Shaping a minibinder against an MmcQ/YjbR family protein

The target is an MmcQ/YjbR family DNA-binding protein from Hamadaea. Its binding site spans strands, loops and helices, and mixes aromatic side chains with polar and positively charged ones.

Target sequence: MSDAQTARRLGLELPEAEDHSSAGFVQLRVRGKQFAWTFLDRAEPSGPREPEINVLAIRCTAADKQALLASDAEKFFTTDHYRGFPAILVRLAKVDDDELRELLIEGWRCQVPKKLAKEFDARHGA

Starting binder, 72 residues: MVRFSREQLIRMVDRSYPYLAGEDPREKALLEELRRRAEGGLSEEAIERLAEKYFPGEQQRREFLIEFYALQ

In silico complex, binder last:
């Protein structure tokens, strides 16, 4: 079981990660590109979105998104807005910290040059 | 200081239309201005100032920029 504070901490361990978070809202970037953020739920198509602190959006590839959605609907989901968007929605209370760390690494990997990702893998045996 | 090249900005704008150019005309207008201003590249600070022009409210601006910055 994880939470937003843990997600923020784990994401900030990644090389060059930048914290753009505020109270009740996680935002993590690397080289100006967003890789994790608190899900904003919208009740109406044109209405305001409301943050859902227990759900984190994490950048991912389309292939990984499909695999994650198929693997565990208690942990991973999408919405109409996010269906084609390259991010997976994660119920933080349903994942442990190790799973969350791996998801955050993959989100960060989507946003960094291959050289930085390779340097990270070399230092961490990934 | 983070800076986006012309190529990056054009790609981010073009990828954003299906997700961000919704019912609020300010969304499309901001994407169009970002495209117009992309020629010499833009710093993150310049993008923030442009977004503030169209969305002075912090929450609407945050909603737009999160997804814009996620699409490269």

The binder lays its fourth helix and tail across target F25, Q34, W37 and F85. All structures and outcomes here come from computation, and none is measured. Each trial edits the parent, meaning the best design so far, and edits carry forward only when they improve on it.

Q: What happens to predicted binding with V2H and E63F?

A: It likely goes up, and this variant becomes the parent. In the binder's opening loop, H2 keeps the contact with target G32 and adds R31. On the fourth helix, F63 gives up glutamate's salt bridge to target R42 but adds F25 and P51 to its packing against L40 and R49. A ring plausibly suits this largely nonpolar patch. Binder R62 also gains hydrogen bonds to target H20, S22 and Q27. Neither edit can be credited alone.

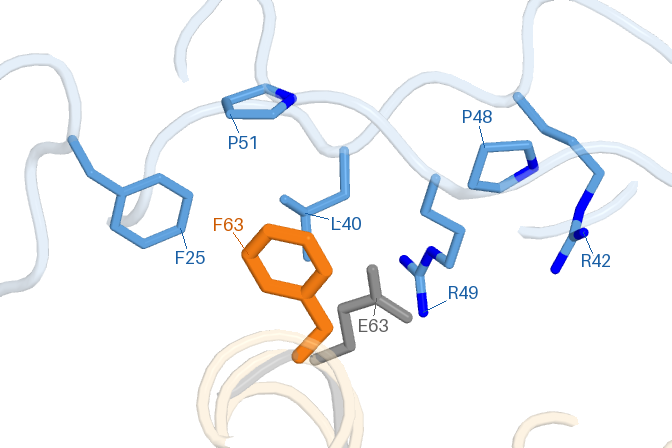
E63F is shown with the old side chain gray, the new one orange, and target residues including F25, L40, R49 and P51 blue. Here and below, any dashes link polar atoms that lie close in one sampled model; only those that persist from model to model count as bonds in the text.

Q: With F63L and Q72L, is modelled binding stronger or weaker?

A: Weaker. Binder L63 no longer reaches target P51. At the binder's tip, L72 still touches target K33 but cannot make glutamine's hydrogen bond to the G32 backbone. Binder R62 also loses its bonds to target H20 and Q27. Any of these losses could contribute.

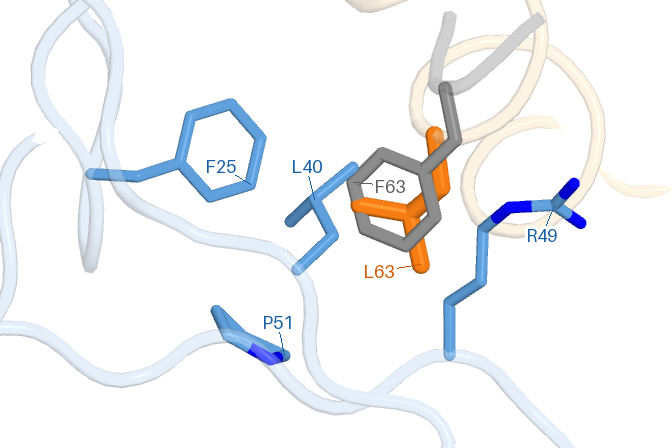
F63L is shown beside target F25, L40, R49 and P51.

Q: Is F63V predicted to bind better than the parent, worse, or the same?

A: About the same, so F63 stays. The smaller valine keeps target L40 and R49 while letting go of F25 and P51, which suggests that the ring's extra reach is dispensable.

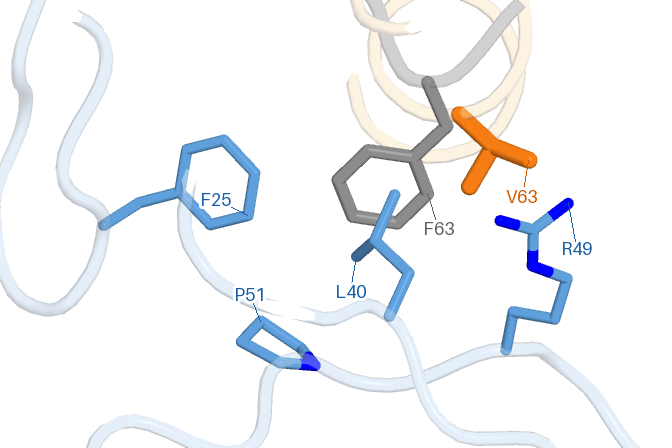
F63V is shown with target F25, L40, R49 and P51.

Q: Does A70K enhance predicted binding?

A: No, it reduces it sharply. Binder A70, at the end of the fourth helix, nestles against target Q34, W37 and F85 while its backbone bonds to R59 and Q111. The variant cannot be placed reliably on the target. A long, charged side chain probably fits poorly in this aromatic recess.

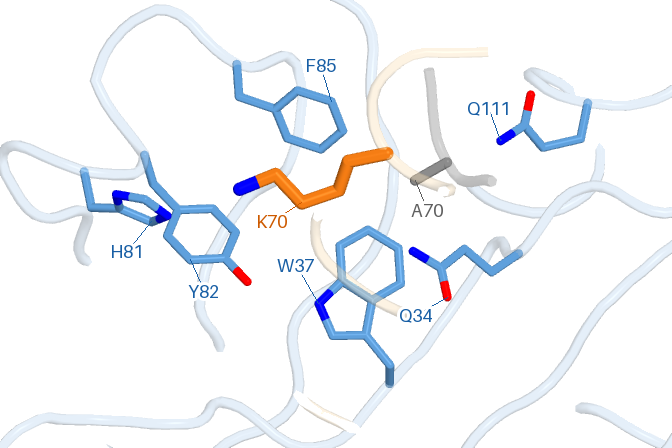
A70K is shown among target Q34, W37, F85 and Q111.

Q: How is binding expected to respond to L71Q and Q72K?

A: It likely falls a long way, and no dependable binding arrangement emerges. In the parent's tail, L71 covers target F85 and P86, and Q72 lies against target K33. The edits make a greasy contact polar and bring a positive charge near a lysine, so either could be responsible.

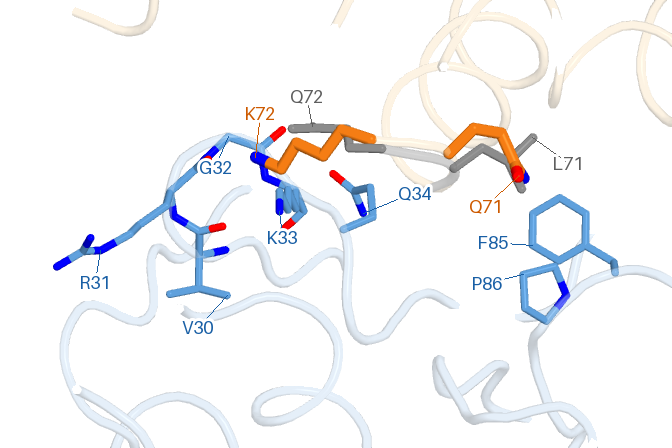
L71Q and Q72K are laid onto the parent's pose near target G32, K33, F85 and P86.

Q: Stronger or weaker: which describes predicted binding for I66Y?

A: Much weaker. Binder I66 sits on the fourth helix amid target F25, Q27, Q34 and W37. Tyrosine may be too bulky for that space, although the variant's placement is too uncertain to show its contacts.

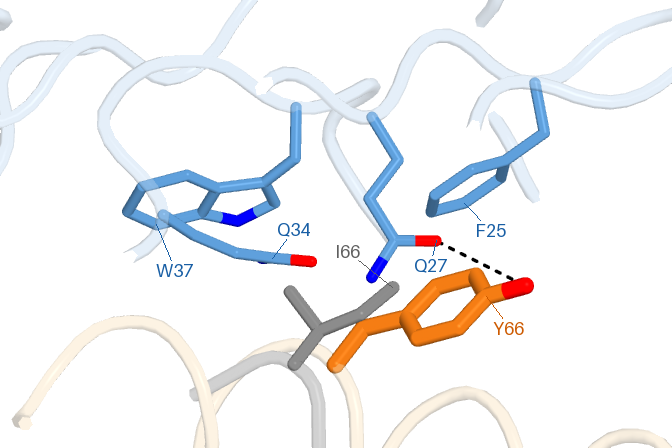
I66Y is shown with target F25, Q27, Q34 and W37.

Q: Do E44Y and R62H make computed binding better, worse, or the same?

A: Worse. On the binder's third helix, Y44 trades a salt bridge with target R29 for packing against R29 and G32 and a hydrogen bond to the G32 backbone. On the fourth, H62 holds no lasting contact, whereas arginine engaged target H20, S22, F25 and Q27. New salt bridges from binder E27 to target R42 and R49 apparently do not compensate.

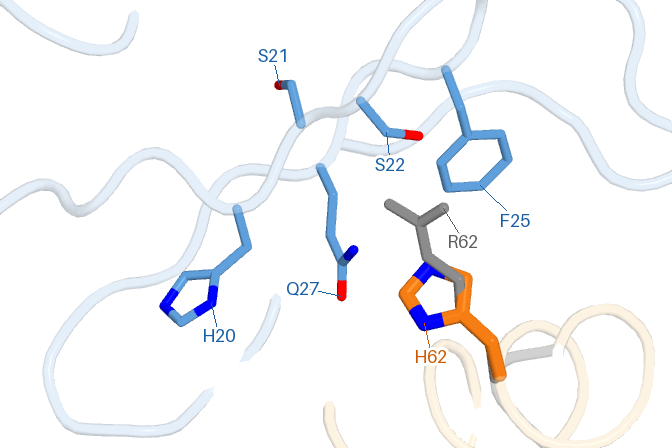
R62H is shown near target H20, S22, F25 and Q27.

Q: Is E67I expected to enhance binding?

A: No, predicted binding is about unaltered, and E67 stays. This fourth-helix glutamate pairs with target R49 and hydrogen-bonds to H81 and Y82, whereas isoleucine only rests against F85. Gains elsewhere, including a salt bridge from binder E48 to target R29, may offset the loss.

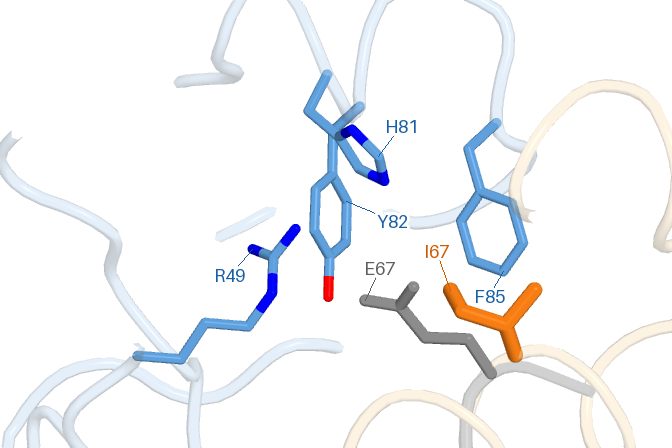
E67I is shown beside target R49, H81, Y82 and F85.

Q: What do Y19L and F63W do to modelled binding?

A: It likely goes down. On the binder's first helix, L19 still touches target G84 and F85 but lacks the hydroxyl for bonding to the G84 backbone. Binder W63 keeps target L40, R49 and P51 yet loses F25 despite its larger ring. The two effects cannot be separated.

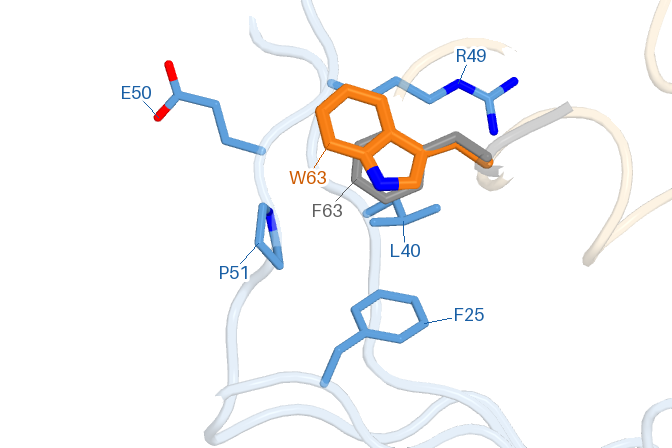
F63W is shown with target F25, L40, R49 and P51.

Q: Would R15N with A70R be predicted to bind more strongly or more weakly?

A: Far more weakly, with no trustworthy bound structure. Replacing R15 on the binder's first helix should ease repulsion from target R59. However, binder R70 puts a long cation where alanine fitted against target W37 and F85. The resemblance to A70K makes that edit the likelier cause.

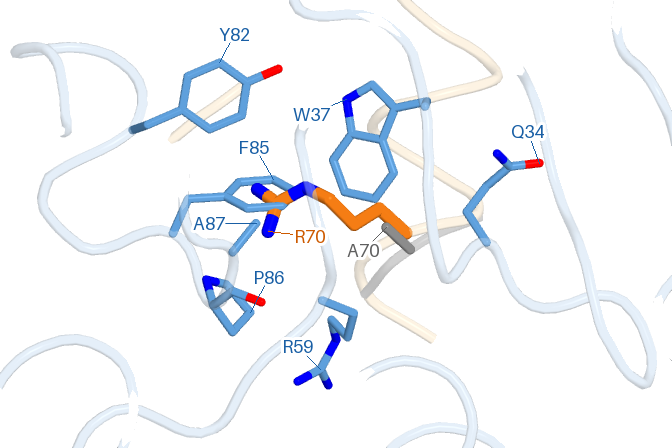
A70R is laid onto the parent's pose among target Q34, W37, R59 and F85.

Q: Is predicted binding with E33R and L71N better, worse, or the same?

A: Far worse, and the binder's position becomes uncertain. Binder E33, on the second helix, has no stable contact with the target, while L71 lies against target F85 and P86. Losing that nonpolar cover seems the simpler explanation, though the charge reversal could also matter.

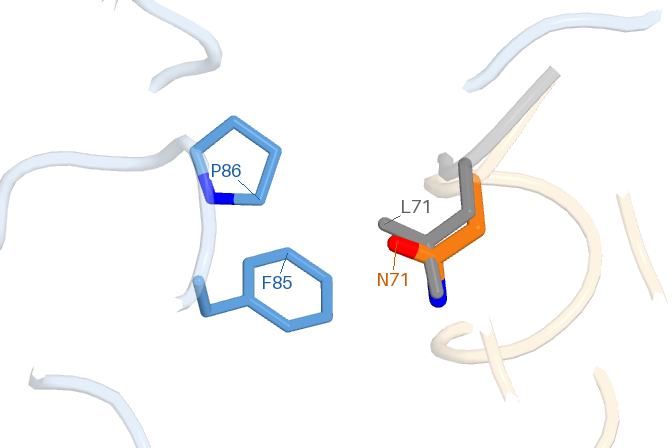
L71N is laid onto the parent's pose beside target F85 and P86.

Q: Do Y19K and E67A enhance computed binding?

A: No, they greatly reduce it, leaving no reliable model of the complex. Binder Y19 and E67 together engage target H81, Y82, G84 and F85. Since E67I is tolerated, losing glutamate's polar bonds seems insufficient as an explanation. Alanine's small size or lysine's replacement of a ring may matter more.

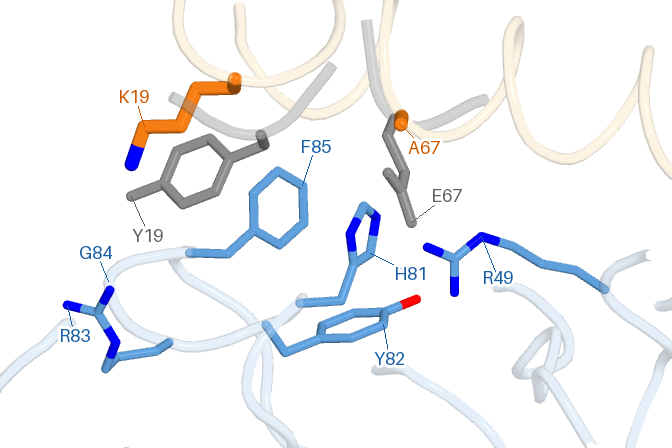
Y19K and E67A are shown with target H81, Y82, G84 and F85.

Q: What happens to predicted binding with R62H and A70V?

A: It likely goes up, and both edits enter the parent. Binder V70 keeps alanine's contacts with target Q34, W37 and F85 and the backbone bond to Q111, though not the one to R59. It may fill the recess more snugly. Binder H62 again gives up arginine's contacts, while binder D24 gains a salt bridge to target R42. Valine is a plausible source of the gain, but it is not tested alone.

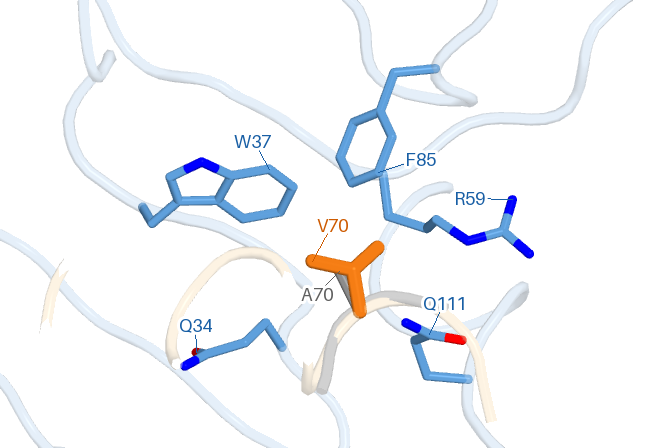
A70V is shown among target Q34, W37, R59, F85 and Q111.

Q: Pick the word for modelled binding with D24N and I66N: stronger or weaker?

A: Weaker, by a wide margin. In a binder loop, neutral N24 loses the salt bridge to target R42 and only grazes that region. Binder N66 keeps target W37 and exchanges packing against F25, Q27 and L40 for hydrogen bonds to Q34. This trial alone cannot say which change is costly.

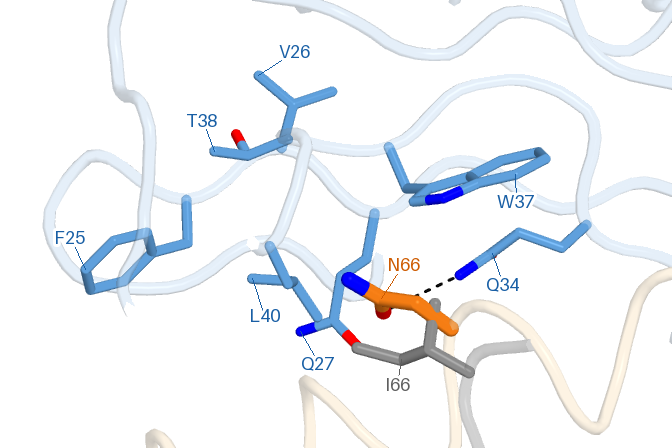
I66N is shown near target F25, Q27, Q34, W37 and L40.

Q: Are L20V and Q72E expected to leave binding better, worse, or the same?

A: Worse. On the binder's first helix, L20 only brushes target R49, whereas V20 touches F85 and makes backbone hydrogen bonds to R42 and R49. Binder E72 gains a salt bridge to target K33 but loses the bond to the G32 backbone. That bond may matter, but the contacts do not clearly explain the decline.

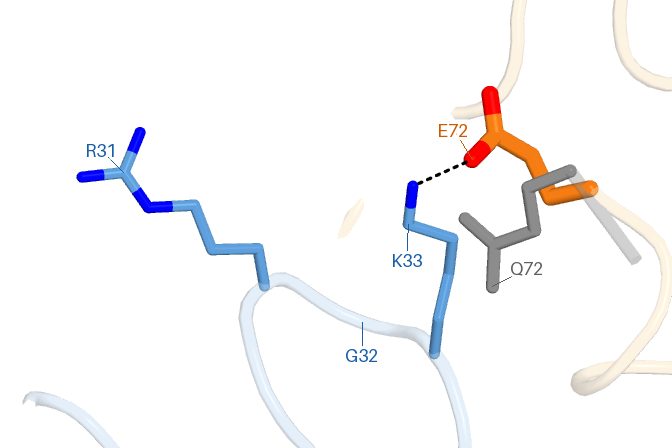
Q72E is shown beside target R31, G32 and K33.

Q: Does F64L with V70P enhance predicted binding?

A: No, it reduces it severely, and no convincing fit is found. Binder F64, on the fourth helix, hardly meets target R49 but might support the binder's own fold. Proline lacks a backbone amide hydrogen and could distort the helix where V70 meets target Q34, W37 and F85.

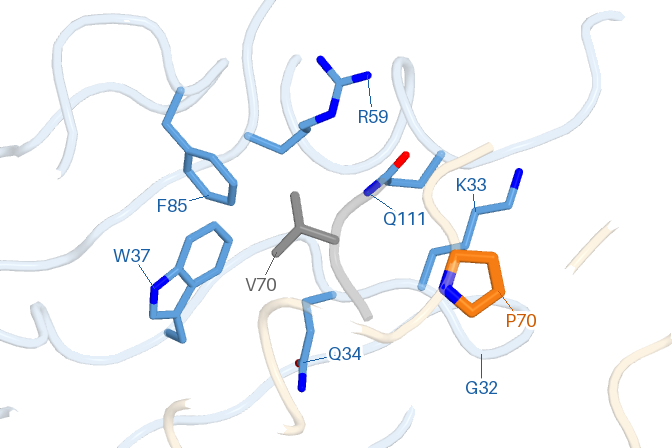
V70P is laid onto the parent's pose among target Q34, W37, F85 and Q111.

Q: What happens to computed binding with I66N alone?

A: It likely goes up a great deal, and the edit is kept. Binder N66 gives up isoleucine's packing against target F25, Q27 and L40, retains W37, and hydrogen-bonds to Q34 through both backbone and side chain. A compact amide appears to suit this polar partner. Binder E48 also gains a salt bridge to target R29.

The earlier pairing differs only by D24N, which implicates that edit in its poor result. Yet this variant also loses the bridge from binder D24 to target R42, so that contact does not explain the difference.

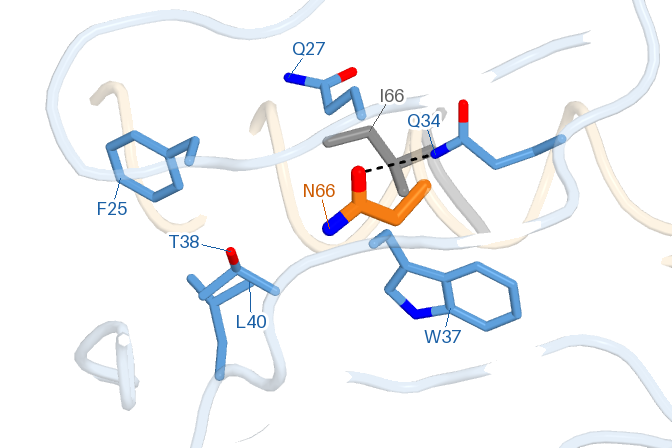
I66N is shown with target F25, Q27, Q34, W37, T38 and L40.

The best design carries V2H, R62H, E63F, I66N and A70V, and is predicted to bind far better than the starting binder.

Final sequence: MHRFSREQLIRMVDRSYPYLAGEDPREKALLEELRRRAEGGLSEEAIERLAEKYFPGEQQRHFFLNEFYVLQ

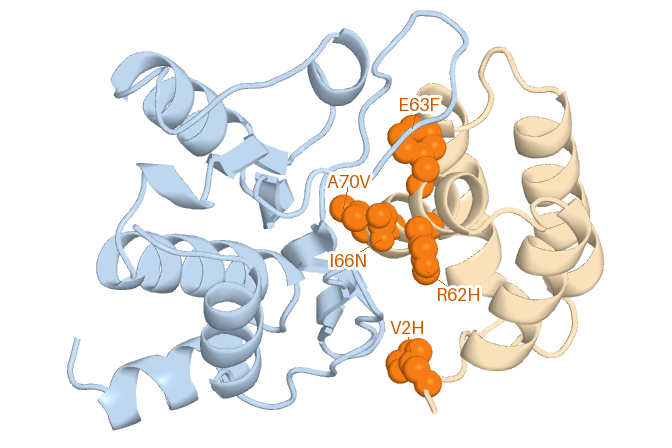
The whole final complex shows the target in pale blue, the binder in pale orange, and side chains changed from the start as orange spheres.

The predictions favor an interface carried by the binder's fourth helix and tail. The clearest preference is at position 66, where asparagine bonding to target Q34 outperforms isoleucine, and bulky tyrosine fares badly. Position 70 suits a small nonpolar residue, alanine or valine, against target W37 and F85. Position 63 accepts phenylalanine or valine, and position 67 glutamate or isoleucine. In the final model, binder H62 also reaches target F25 and Q27.

Paired edits suggest, less firmly, keeping binder L71 against target F85 and P86, binder Y19 and Q72 bonded to the target backbone, and binder E44 acidic near target R29. Alongside binder N66, aspartate is preferred to asparagine at 24. The predictions argue against long positive side chains at 70 and, more tentatively, against proline there or polar replacements at 71.